Mutations in a minibinder against a YopX domain

The starting design is a 65-residue minibinder that lies against a YopX protein domain-containing protein from the Terrabacteria group, holding it with two strands and a helix. Structures and effects on binding throughout are a model's predictions, plausible at best, and none has been measured.

Target: MATMIKFRAWDKVTSSYRKVLEIEFYPDGELKKVKVAGLQRKGTITPDNLVLEQFTGLKDINGKEIYEGDILEVTIDGAVQADKYLVKHVWDPHVWIEESDGYYAVSKMKVQGNVHENPELLEEDK

Starting design: DEDDDDPAFFLEPDENGEMVVIMRPDATFPSKEEAIRRMRRKLRRNGFSEEDVERNARALRELLR

Folding the sequences together gives this model.
Amino acid sequence: MATMIKFRAWDKVTSSYRKVLEIEFYPDGELKKVKVAGLQRKGTITPDNLVLEQFTGLKDINGKEIYEGDILEVTIDGAVQADKYLVKHVWDPHVWIEESDGYYAVSKMKVQGNVHENPELLEEDK
Amino acid sequence: DEDDDDPAFFLEPDENGEMVVIMRPDATFPSKEEAIRRMRRKLRRNGFSEEDVERNARALRELLR
């Protein structure tokens, strides 16, 4: 299928997500800055002040787009397989569904937060 | 602009007159490799050295994991 290339940006200065409009590179390929939308004015963010997170191409059970940095609950056949799973790669085996050979287990994903706004979700083991 | 049938990649001078490569990430490609091939073609047509073309291709490949 076609690949959608889409990002969101965590802006370290404002502690908020910004919509990525453009990614700019120097002629030698070094990342220069990211142009973002939101707030009262347009802005650019230099590499030291942002975290780029790529869209995985997948949506959760509520239709919410899943990005790197999201924290998921993953269930298969109603059984929780991962309670607070941090998405580290756009391609993640915890969310794959195997339907071959007549096996119909379906992975269901629910976004519970993200590593920047909800770091406590990853620290709650007691 | 007559060679420019790829809406995801642009070449523009910045505020200091330095050329920059701009990617608009809300684009759809047949594959990651096709995106990289189109970017290479765009840069070659605009006179980038092969060294810079390959550096940009590497950077895009790393970005698109």

The binder's second strand makes backbone hydrogen bonds to target I23 and F25, and its third to target T3 and I5. Binder M23, F29, L63 and L64 cover a hydrophobic patch formed by target I5, F7 and I23, while binder F48 and the second helix meet the target loop from P27 to G29. Each variant is made from, and compared with, the best design so far, called the working design.

The first mutation, A to Y at position 27, is predicted to destabilize the complex greatly. The alanine hydrogen-bonds through its backbone to target I5, and with tyrosine the binder cannot be placed reliably. A ring may not fit where the strands pair.

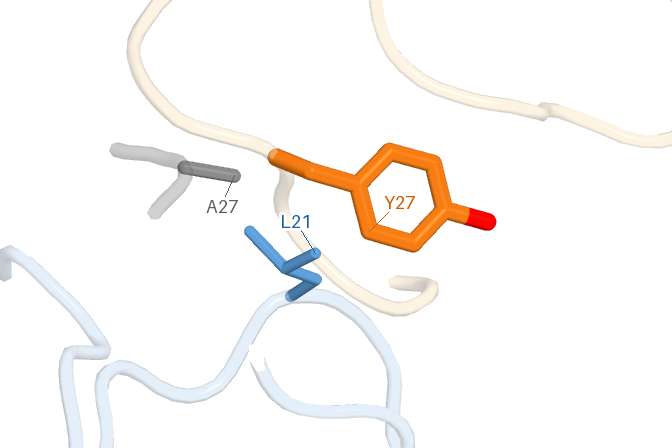
A to Y at position 27, overlaid on the earlier pose near target L21, with the old side chain gray, the new one orange and target residues blue. Throughout, dashed lines are the polar contacts of just the one model drawn; the text follows the consensus of the predictions, so the two can differ.

With F to A at position 48, predicted binding is reduced. The phenylalanine rests on target P27, whereas the alanine variant has no dependable pose. Aromatic rings stack well on proline, and a methyl group probably cannot replace that surface.

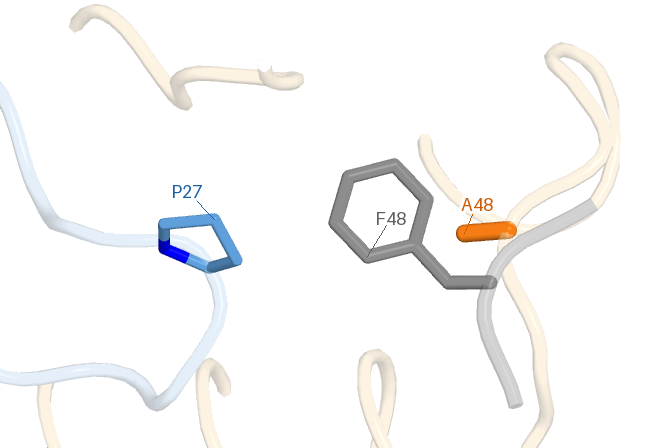
F to A at position 48, beside target P27.

Changing R to L at position 55 leaves predicted binding essentially unchanged. Both side chains lie against target D28, which suggests that this helix position does not depend on a positive charge. The arginine is kept.

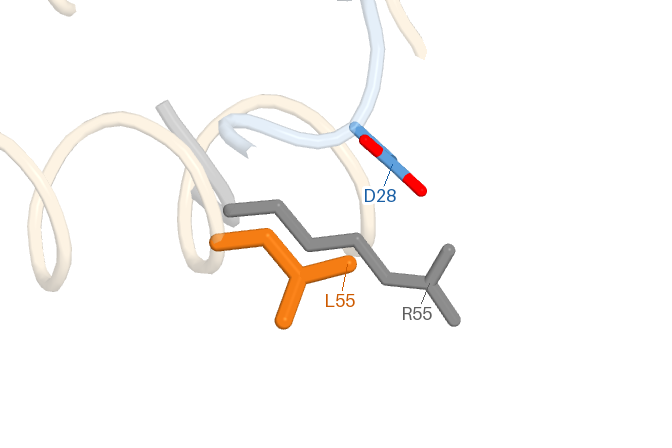
R to L at position 55, beside target D28.

For A to W at position 27, the predicted effect is strongly negative. As with tyrosine, no trustworthy pose emerges, reinforcing the inference that the backbone pairing with target I5 leaves little room for bulk.

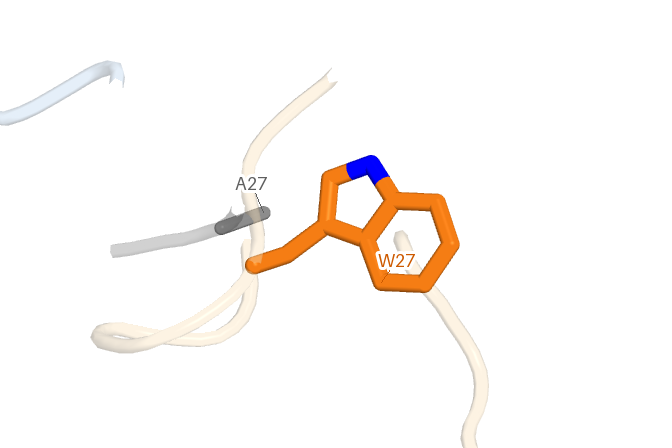
A to W at position 27, overlaid on the earlier pose, with no target residue near enough to show.

F to W at position 48 is computed to be about neutral. Tryptophan takes over the contact with target P27, and binder V20 gains one with target E24. Given the alanine result, either ring seems sufficient here, and phenylalanine stays.

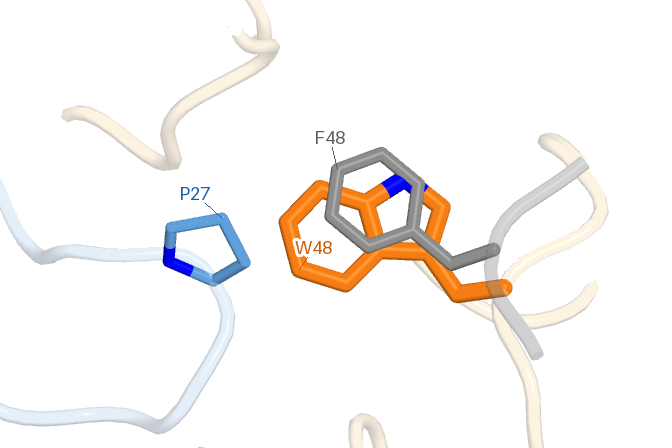
F to W at position 48, beside target P27.

Mutating M to G at position 19 is predicted to destabilize the complex. The methionine only grazes target P27, so its contacts hardly explain why the pose becomes uncertain. Glycine may loosen the binder's second strand.

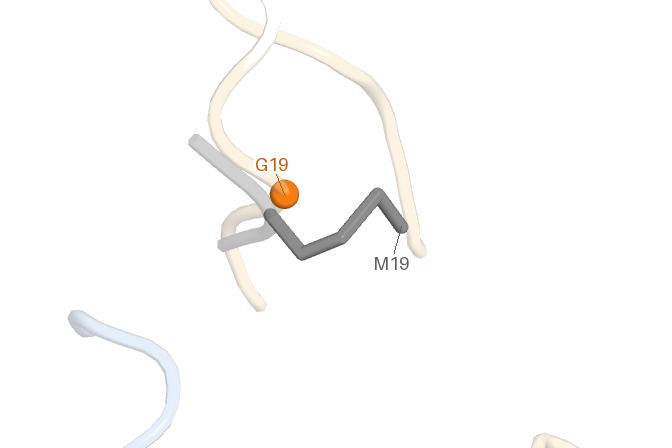
M to G at position 19, with no target residue near enough to show.

With M to F at position 23, predicted binding is greatly improved. Methionine lies on target F7 and I23; phenylalanine lies on target I5 and I23 and keeps the backbone bond to the latter. A rigid ring plausibly fills this hydrophobic patch better than a flexible chain. Binder D26 also gains a contact with target K6 and a salt bridge to target K19, and binder K32 reaches target T3, although binder P25 leaves target V20. This variant becomes the working design.

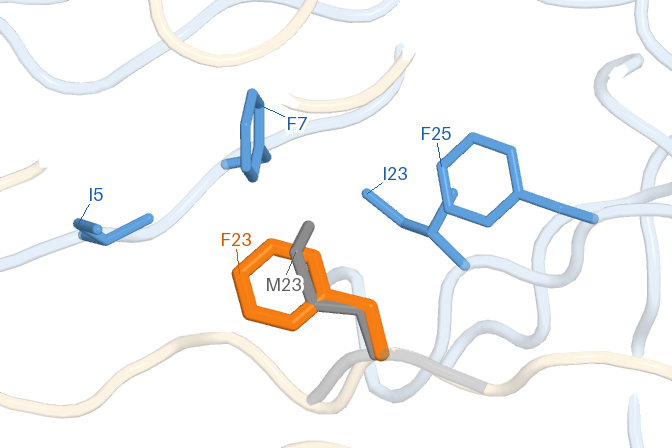
M to F at position 23, among target I5, F7, I23 and F25.

On this background, A to Y at position 27 is computed to be highly unfavorable. The pose is again unresolved, so F23 does not appear to make room for a ring at the pairing with target I5.

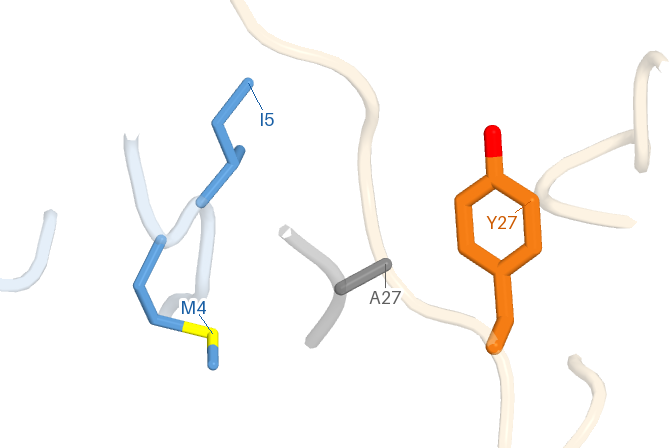
A to Y at position 27, overlaid on the earlier pose near target M4 and I5.

The next variant combines D to W at position 26 with L to M at position 63, and predicted binding is sharply reduced. Tryptophan spreads over target K6, K19 and L21 and bonds to the backbone of target V20, but gives up the salt bridge. Methionine adds target F25 and L52 to the leucine's partners, target F7 and I23. The lost charge pair may outweigh these additions, though the two mutations cannot be separated.

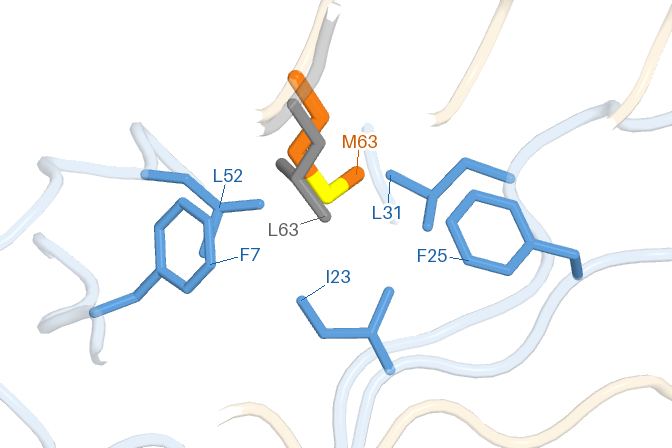
L to M at position 63, among target F7, I23, F25 and L52.

Together, F to N at position 10 and A to Y at position 35 have a large negative predicted effect. Position 10 has no consistent target contact either way, and position 35 loses a faint one with target I5. Binder A27 also loses its backbone bond to target I5, hinting that either mutation disturbs the fold behind the interface.

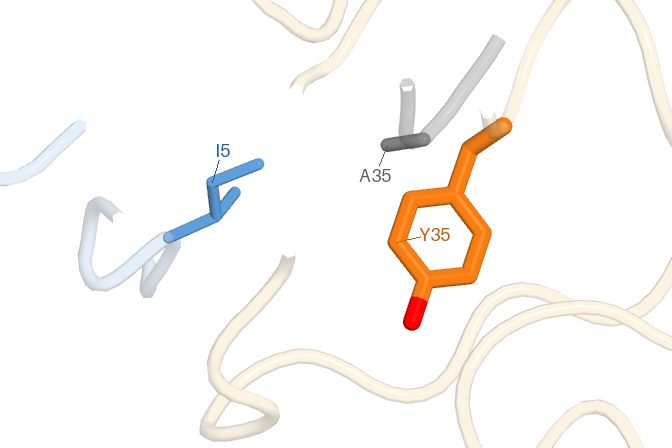
A to Y at position 35, near target I5.

Pairing F to R at position 10 with A to Y at position 59 is predicted to destabilize the complex severely. Arginine forms a new salt bridge to target E22. Where alanine touches target F25, tyrosine instead meets target G29 and hydrogen-bonds to target E30. Binder M39 and L63 lose contact with target F25 and I23, respectively, so polar gains may come at the expense of hydrophobic packing.

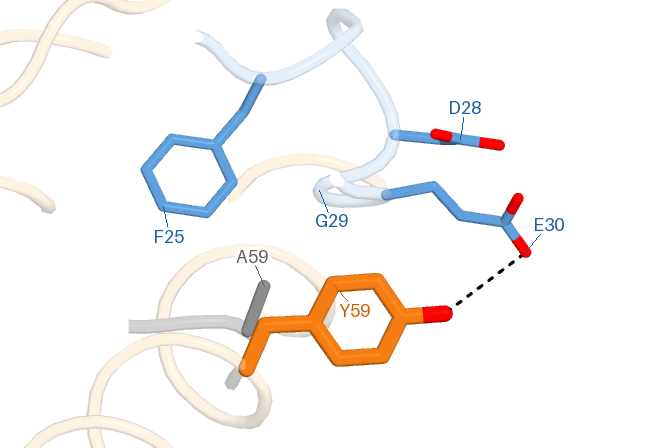
A to Y at position 59, near target F25, G29 and E30.

F to Y at position 29 with L to Q at position 64 is computed to be very unfavorable. Tyrosine preserves the backbone bond to target T3 and the packing on target I5. Glutamine keeps target I5 but loses target F7, and the salt bridge from binder D26 disappears. Both mutations bring polar groups to a hydrophobic patch, and either could be responsible.

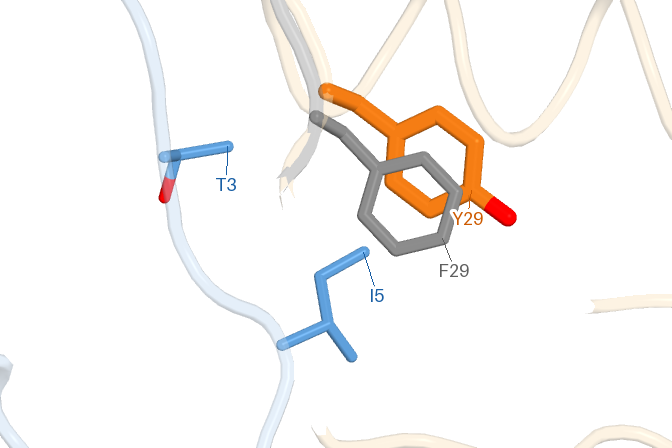
F to Y at position 29, beside target T3 and I5.

Predicted binding is much reduced by V to A at position 21 together with D to F at position 52. The backbone bond from position 21 to target F25 persists, as does the contact of position 52 with target P27, so direct contacts explain little. Elsewhere, binder V20 and P25 slip from target K32 and I5, respectively, suggesting a shifted strand.

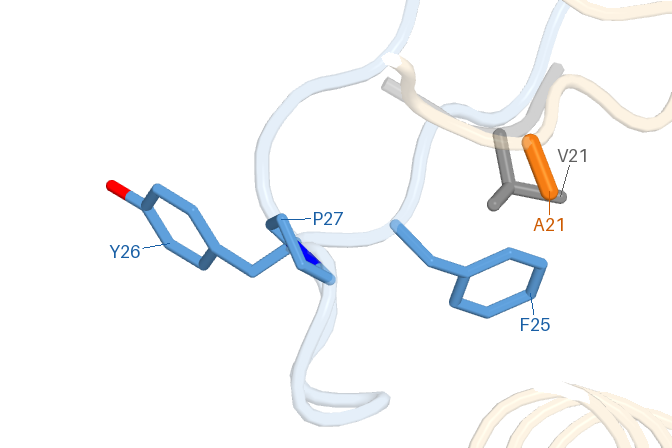
V to A at position 21, near target F25, Y26 and P27.

E to P at position 2 with T to V at position 28 is predicted to stabilize the complex. Position 2 has no lasting target contact before or after. Threonine at 28 rests on target A2, whereas valine only brushes target A2, T3 and M4, and binder K32 leaves target T3. These contacts do not explain the gain; valine's preference for strands might, but neither mutation is tested alone. Both enter the working design.

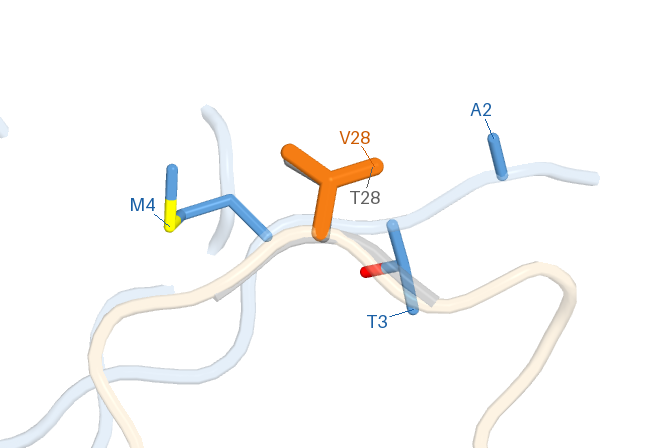
T to V at position 28, beside target A2, T3 and M4.

For V to R at position 20 with D to F at position 52, the predicted effect is strongly negative. Valine lies against target E24 and K32. Arginine forms a salt bridge with the glutamate but sits close to target K32 and K33, which probably repel it, and the salt bridges from binder D14 and D26 are lost. Phenylalanine again retains the contact with target P27, and may share the blame.

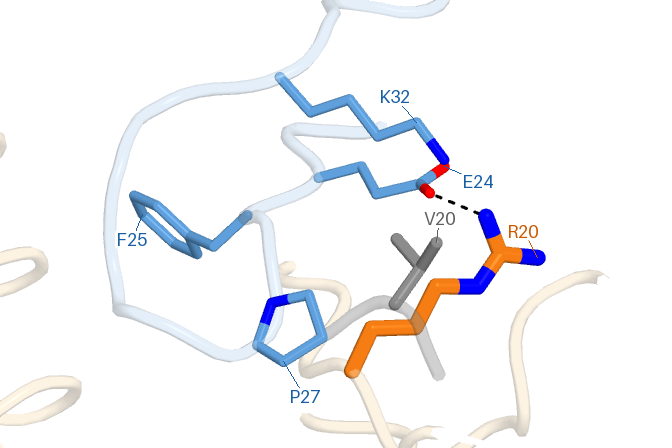
V to R at position 20, near target E24 and K32.

D to G at position 26 is computed to be highly unfavorable. The backbone bond to target I5 survives, but the contact with target K6 and the salt bridge to target K19 vanish, and binder P25, M39 and F48 each lose a hydrophobic contact. As with tryptophan here, the missing negative charge is a likely cause, perhaps compounded by glycine's flexibility.

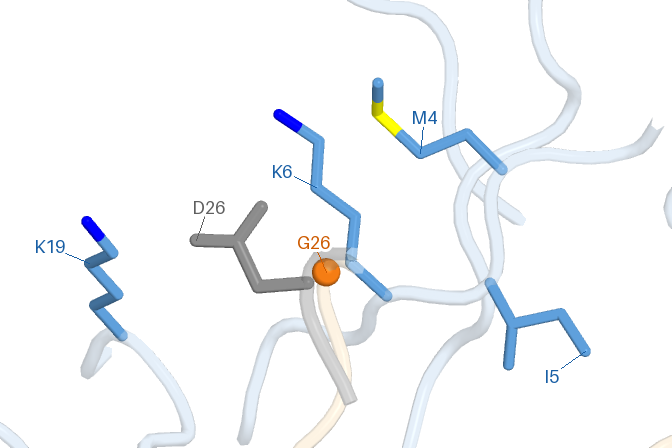
D to G at position 26, near target I5, K6 and K19.

The best design overall carries E to P at position 2, M to F at position 23 and T to V at position 28. Its interface is confidently modelled, and predicted binding is greatly improved over the start.

Final design: DPDDDDPAFFLEPDENGEMVVIFRPDAVFPSKEEAIRRMRRKLRRNGFSEEDVERNARALRELLR

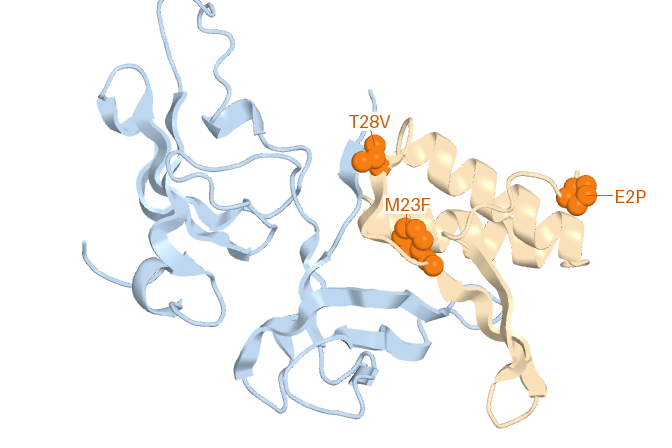
The final complex, with the target pale blue, the binder pale orange and the mutated side chains as orange spheres.

Against this target, the predictions favor a binder whose positions 21, 23, 26, 27 and 29 pair through their backbones with the target strands. They favor phenylalanine at 23 over target I5 and I23, aspartate at 26 facing target K19, a small residue at 27, and an aromatic ring at 48 on target P27. Position 55 accepts arginine or leucine. Evidence from paired mutations is less certain, but supports proline at 2 together with valine at 28, and retaining F10, F29, L63, L64 and the small A35 and A59. The predictions disfavor rings at 27 and glycine at 19 or 26, and more tentatively phenylalanine at 52, positive charge beside target K32 and K33, and polar groups on the hydrophobic patch.